# Nanobody variants against SpoVG

The starting design is a 122-residue nanobody that settles into no reliable position on its target, the putative septation protein SpoVG from Bacillota.

Target: MNVTDVKIRKMNTIGPVKAIASVTIDNEFVIHEVKVVEGPNGIFVAMPSRRTADGKYRDIAHPVSPEARALVTGIVLETYERAKSSLLSSVGI

Starting design: QVQLQESGGGLVQPGGSLRLSCAASGFTFRYYGMSWVRQAPGEGREWVSDISIREDRTYYADSVKGRFTIARDNVKNTLYLLMDSLKSDDTAVYYCARSLGFIRRKGAFDYWGQGTQVTVSS

Folding the sequences together gives this model.
Amino acid sequence: MNVTDVKIRKMNTIGPVKAIASVTIDNEFVIHEVKVVEGPNGIFVAMPSRRTADGKYRDIAHPVSPEARALVTGIVLETYERAKSSLLSSVGI
Amino acid sequence: QVQLQESGGGLVQPGGSLRLSCAASGFTFRYYGMSWVRQAPGEGREWVSDISIREDRTYYADSVKGRFTIARDNVKNTLYLLMDSLKSDDTAVYYCARSLGFIRRKGAFDYWGQGTQVTVSS
């Protein structure tokens, strides 16, 4: 399995959600609403989810294996950090 | 079972060169960012270098920039650190570490090798 594209759709979100991305798998399948989230132990990637009646979130799409999760997470974070670094350079930080 | 095994350390004179290797097994190597981290005697662990999952981008600590080169071979599942112009300050145990991603934060590495000793002395 290859992640063939990651596109940052929105990035200047106030609060814990730092970016929203679309992830393309094998040039054949796209997952929208993948989120970069700042948590207490660092930044992580949340899959698209819906809020259930008990106030918890359930993923609509997610990697099945730990290795697939690591691949998707890693490439989304790499893409986010490059976009973040480009933004910070353009404002002189 | 994830295994990372470093090799290629040793004793070298100042100005000398070494190549470290890290053999990876028990996981899909090309799916992960990889890093070198070192620990000098009586010191905390110091990040040395990263190589990205894709596009093979490389990053270096200022203390080693221009002297060290990180590389990976995704066919052989091996991470490398080419060390040139070695100094006494480079004396440390060098660890291969598997990254969960690009971001270097607490919990950013989930597996570590046993380390290989590099000693730079005249």

Every structure and binding outcome here comes from computation, not experiment. Each step mutates the current lead, the best design so far, in its binding loops (CDR1, CDR2 and CDR3).

## Step 1: S52->G

Binder S52, in CDR2, has no dependable contacts. Would you expect S52->G to loosen the binder's hold?

Prediction: Yes, the modelled hold loosens. The pose remains uncertain, so contacts cannot explain why.

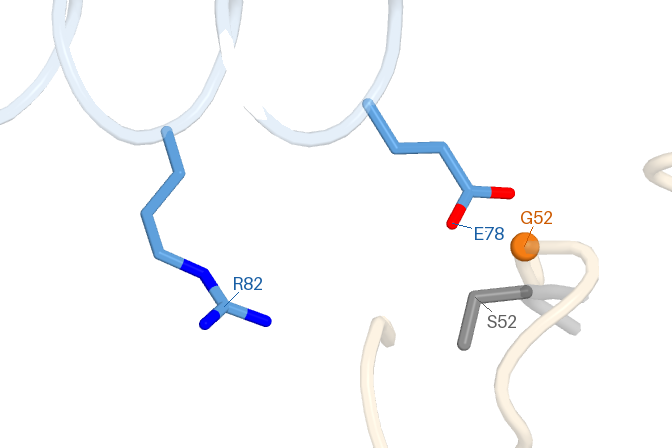
S52->G, with the old side chain gray, the new residue orange, and target E78 and R82 blue. In every panel, a dashed line is a polar contact in that particular model; the text goes by what most predictions agree on, which may be fewer bonds.

## Step 2: F102->E

Binder F102, in CDR3, has no established partner. Does the F102->E variant gain or lose affinity?

Prediction: Neither; computed affinity is about the same. Trading a ring for an acid leaves the pose unresolved, and the starting design stays.

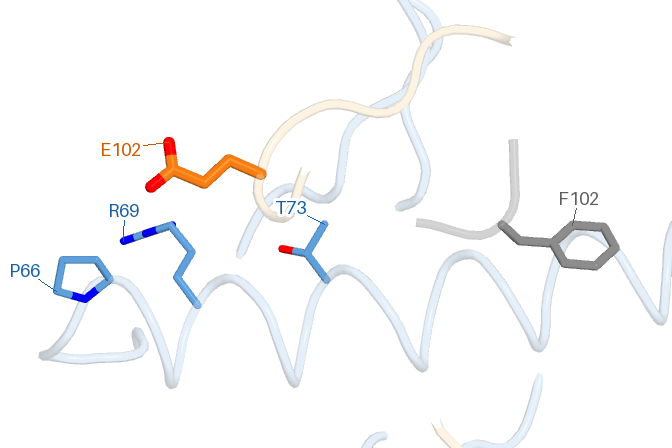
F102->E near target P66, R69 and T73, with the old binder overlaid on the new pose.

## Step 3: S52->A

Alanine removes the hydroxyl of binder S52, whose partners are unknown. True or false: with S52->A, the binder binds less well than the current lead.

Prediction: True, weaker binding is expected. Both replacements so far lose the hydroxyl, which may support this version of CDR2, but no trustworthy pose confirms that.

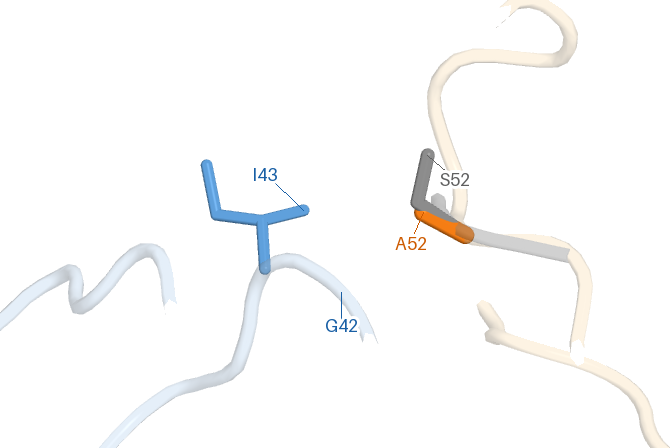
S52->A near target G42 and I43, with the old binder overlaid on the new pose.

## Step 4: R54->S and F102->L

Neither binder R54 (CDR2) nor F102 (CDR3) has assignable contacts. Assess whether R54->S with F102->L is likely to gain or lose affinity.

Prediction: It is expected to lose affinity. With placement still unclear, neither mutation can be singled out.

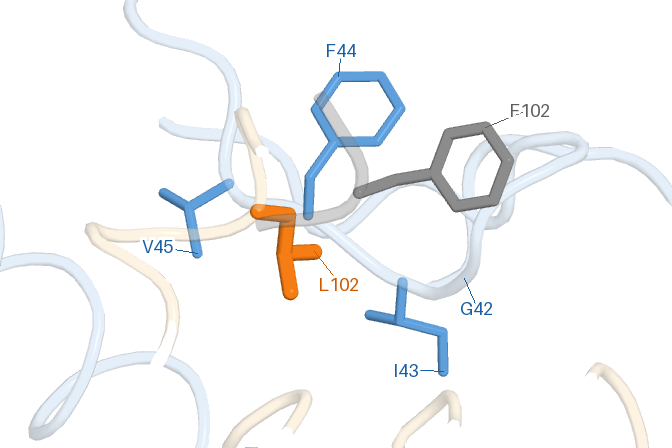
F102->L near target G42, I43, F44 and V45, with the old binder overlaid on the new pose.

## Step 5: R57->L

Binder R57, in CDR2, also lacks a defined partner. Would you expect R57->L to loosen the hold?

Prediction: No, the modelled hold tightens, and this becomes the current lead. A credible pose appears, with L57 against target R82. Leucine probably removes repulsion between two arginines while offering a nonpolar surface.

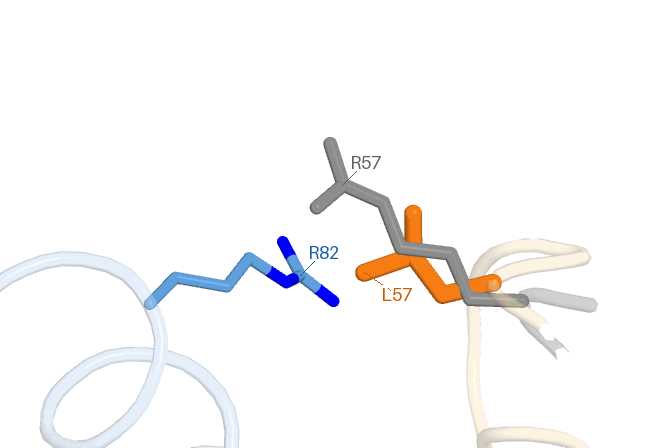
R57->L beside target R82.

## Step 6: S99->I and F102->E

In CDR3, binder S99 makes no lasting contact, while F102 rests on target L77. Does S99->I with F102->E gain or lose affinity?

Prediction: It gains predicted affinity, and both mutations carry forward. I99 has no regular partner, and E102 grazes target F44, P66, R69 and T73. Binder I103 now meets target G42, and binder R104 forms a backbone-to-backbone hydrogen bond with target strand residue I43. The loop may sit better, though neither mutation earns sole credit.

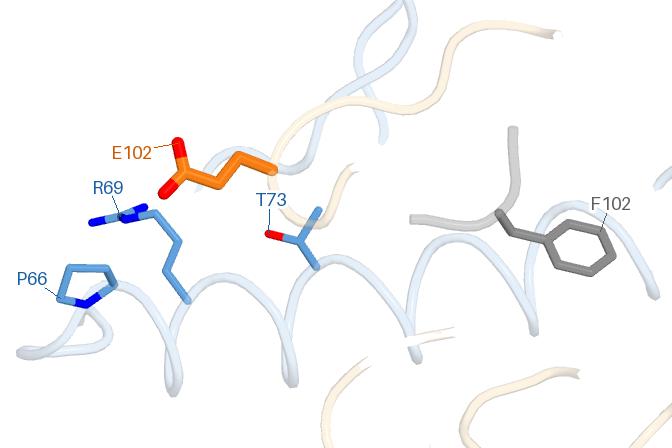
F102->E near target P66, R69 and T73, with the old binder overlaid on the new pose.

## Step 7: Y32->K

Binder Y32, in CDR1, lies against target helix residues E67 and A70. True or false: Y32->K binds less well than the current lead.

Prediction: True, computed binding is far weaker, and the pose becomes unreliable. Lysine could pair with an acid, but apparently cannot replace the ring's broad packing surface.

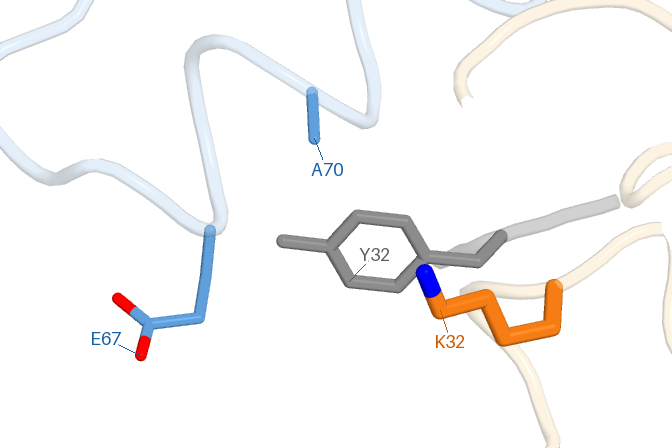
Y32->K beside target E67 and A70.

## Step 8: E55->D and G101->P

Binder E55 (CDR2) has no consistent contact, and G101 (CDR3) brushes target R69, A70, T73 and G74. Assess whether E55->D with G101->P is likely to gain or lose affinity.

Prediction: Likely neither; modelled affinity roughly holds, and the current lead stays. D55 forms a salt bridge with target R82, P101 rests on target A70, and binder Y32 hydrogen-bonds to target E67. These added contacts bring no clear benefit.

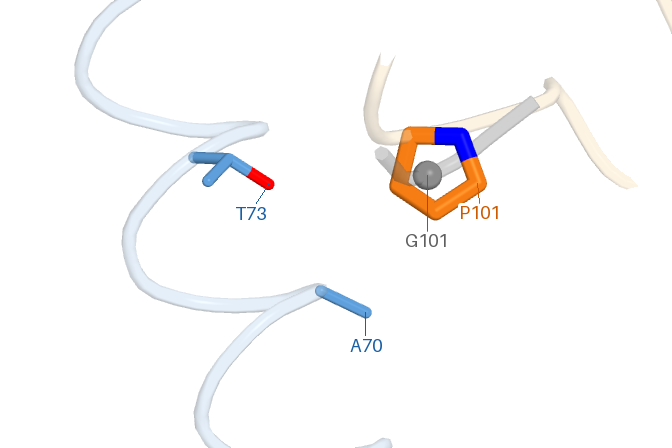
G101->P beside target A70 and T73.

## Step 9: R30->Q and R104->W

Binder R30 (CDR1) hydrogen-bonds to target N2, while R104 (CDR3) pairs with the target I43 backbone and leans on L77. Would you expect R30->Q with R104->W to loosen the hold?

Prediction: Yes, the computed hold loosens sharply, leaving no dependable pose. Losing either arginine, or adding tryptophan's bulk, could be responsible.

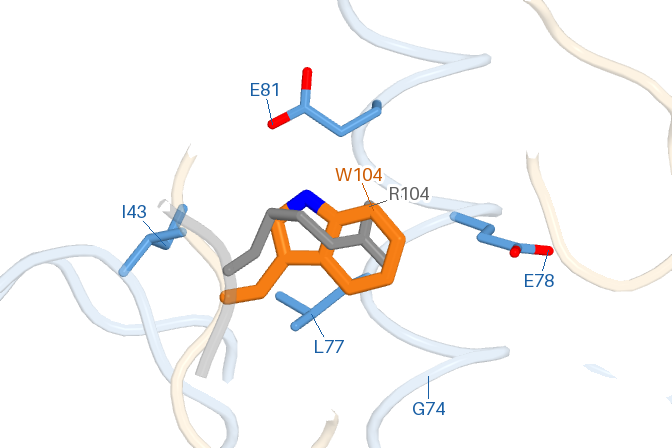
R104->W among target I43, G74, L77, E78 and E81.

## Step 10: E55->W

Binder E55 has no persistent target partner. Does the E55->W variant gain or lose affinity?

Prediction: Modelled affinity falls steeply, and the pose is no longer clear. Lost contacts do not explain this. Since aspartate is tolerated in step 8, CDR2 may prefer an acid here to a large ring.

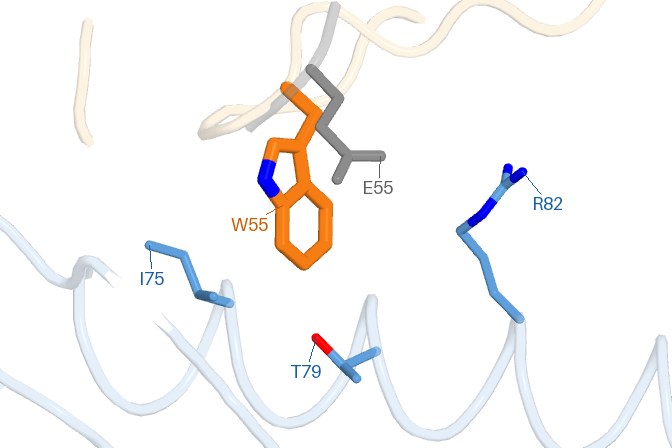
E55->W near target I75, T79 and R82.

## Step 11: S52->G and L57->Y

In CDR2, binder S52 just reaches target E78, and L57 lies on target R82. True or false: S52->G with L57->Y binds less well than the current lead.

Prediction: False; predicted binding is far better, and both mutations carry forward. Y57 spans target E78 and R82, G52 still skims E78, and binder I53 gains packing on target L71.

The ring plausibly covers more helix, with glycine making room. Glycine alone fares worse in step 1, so its effect may depend on context; neither mutation is isolated here.

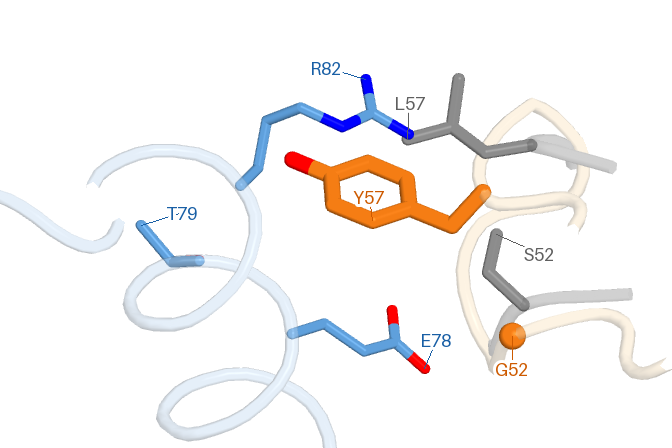
L57->Y and S52->G near target E78, T79 and R82.

## Step 12: F27->Q and R104->Y

Binder F27 (CDR1) lightly touches target E67, and R104 engages target I43 and L77. Assess whether F27->Q with R104->Y is likely to gain or lose affinity.

Prediction: A large loss is expected, with no settled pose. As in step 9, a ring may suit position 104 poorly, although losing F27 could also disturb CDR1.

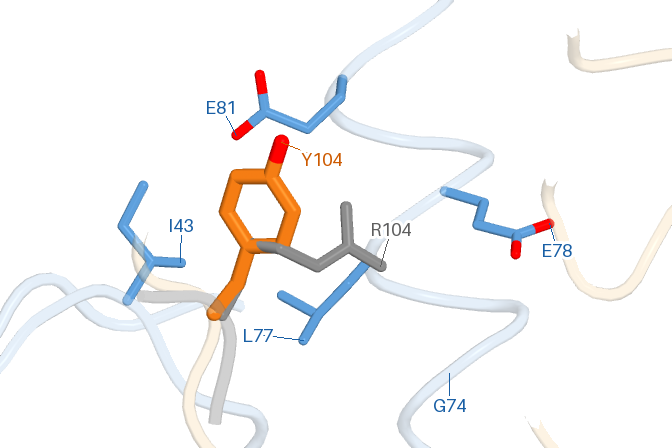
R104->Y among target I43, G74, L77, E78 and E81.

## Step 13: L100->N

Binder L100, in CDR3, makes no sustained target contact. Would you expect L100->N to loosen the hold?

Prediction: No, the modelled hold tightens, and the mutation is kept. N100 also lacks a stable partner, and binder I53 loses its packing on target E78, so the contacts leave this gain unexplained.

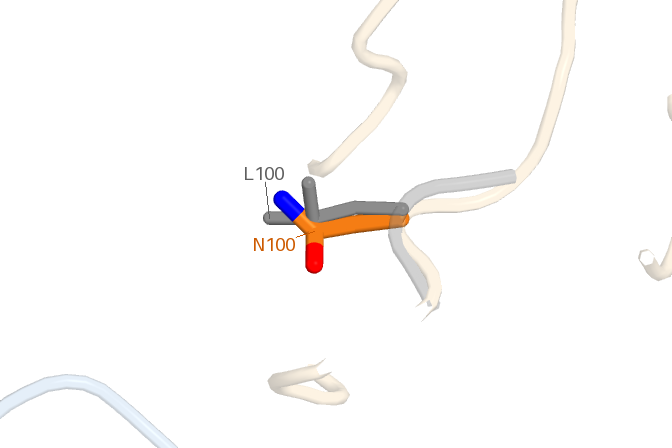
L100->N, with no target residue near enough to draw.

## Step 14: R54->N and G101->P

Binder R54 lies along target I75, hydrogen-bonds to its backbone and to T79, and holds E78 through a salt bridge and a backbone hydrogen bond. Binder G101 grazes target R69, A70 and T73. Does R54->N with G101->P gain or lose affinity?

Prediction: It loses computed affinity. N54 keeps only its backbone bond to target E78, while P101 meets target A70 and makes a backbone hydrogen bond with T73. Binder Y32, I53 and R104 gain contacts with target E67, E78 and E81, respectively. Losing arginine's network probably outweighs these additions.

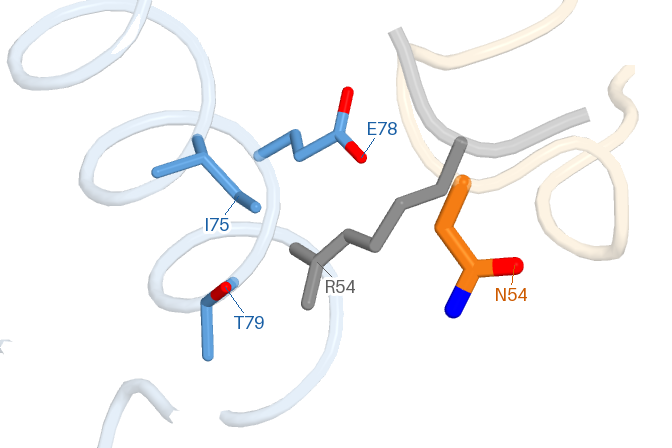
R54->N beside target I75, E78 and T79.

## Step 15: Y32->N and D56->W

Binder Y32 covers target E67 and A70, and D56 (CDR2) brushes target R82. True or false: Y32->N with D56->W binds less well than the current lead.

Prediction: True, predicted binding is far weaker. N32 scarcely reaches target A70, and W56 finds no lasting partner. Binder T28 loses its backbone bond to target E67, though I53 regains packing on target E78. Step 7 suggests the missing tyrosine contributes.

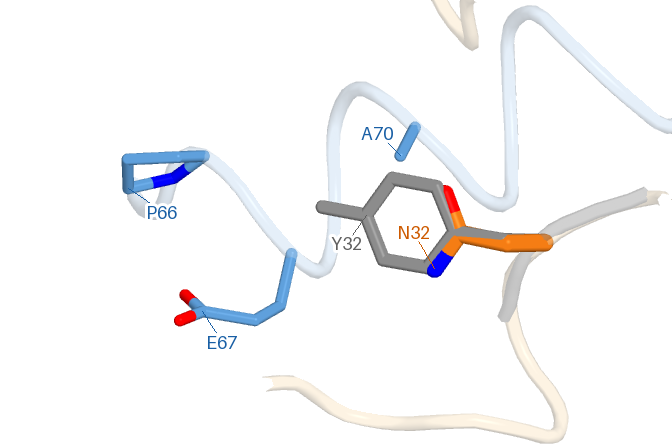
Y32->N near target P66, E67 and A70.

## Step 16: T28->S and R54->Q

Binder T28 (CDR1) hydrogen-bonds to target E67 through backbone and side chain, and R54 links target I75, E78 and T79. Assess whether T28->S with R54->Q is likely to gain or lose affinity.

Prediction: A large loss is expected. S28 preserves both bonds. Q54 hydrogen-bonds to target E78 but loses the salt bridge and the I75 and T79 contacts. The shorter, neutral glutamine is the likelier cause, despite a new salt bridge from binder D56 to target R82.

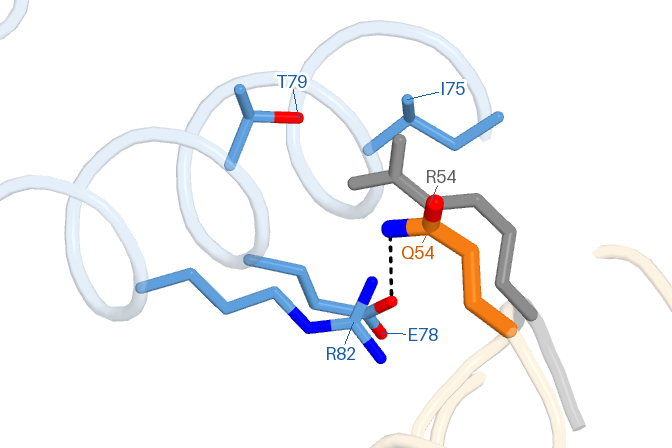
R54->Q among target I75, E78, T79 and R82.

## What SpoVG wants from a binder

The best design comes from step 13 and is predicted to bind far better than the start, in a confident pose. It carries S52->G, R57->Y, S99->I, L100->N and F102->E.

Final design: QVQLQESGGGLVQPGGSLRLSCAASGFTFRYYGMSWVRQAPGEGREWVSDIGIREDYTYYADSVKGRFTIARDNVKNTLYLLMDSLKSDDTAVYYCARINGEIRRKGAFDYWGQGTQVTVSS

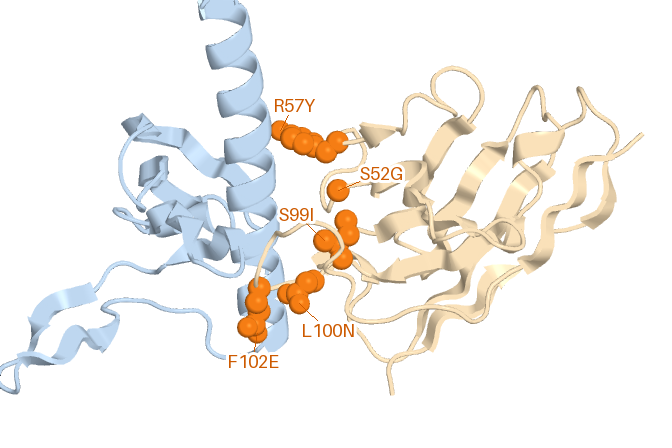
The final complex, with the target pale blue, the binder pale orange, and side chains differing from the start as orange spheres.

The predictions favor covering the target's helical surface from E67 to R82. In CDR1, that means a ring at Y32 against target E67 and A70, supported by Y31 packing and hydrogen bonds from T28 and R30. In CDR2, they favor nonpolar I53 on target L71, G74 and I75, a long, positive R54 at target E78, and aromatic Y57, alongside G52, over target E78 and R82.

In CDR3, the favored design sets E102 against target R69, I103 against target N41 and G42, and R104 along target I43 and L77, with polar N100 making no steady contact.

The predictions disfavor arginine at binder position 57, lysine at 32 and tryptophan at 55. Shorter neutral residues at 54 and rings at 104 also look unfavorable, though that evidence comes only from paired mutations.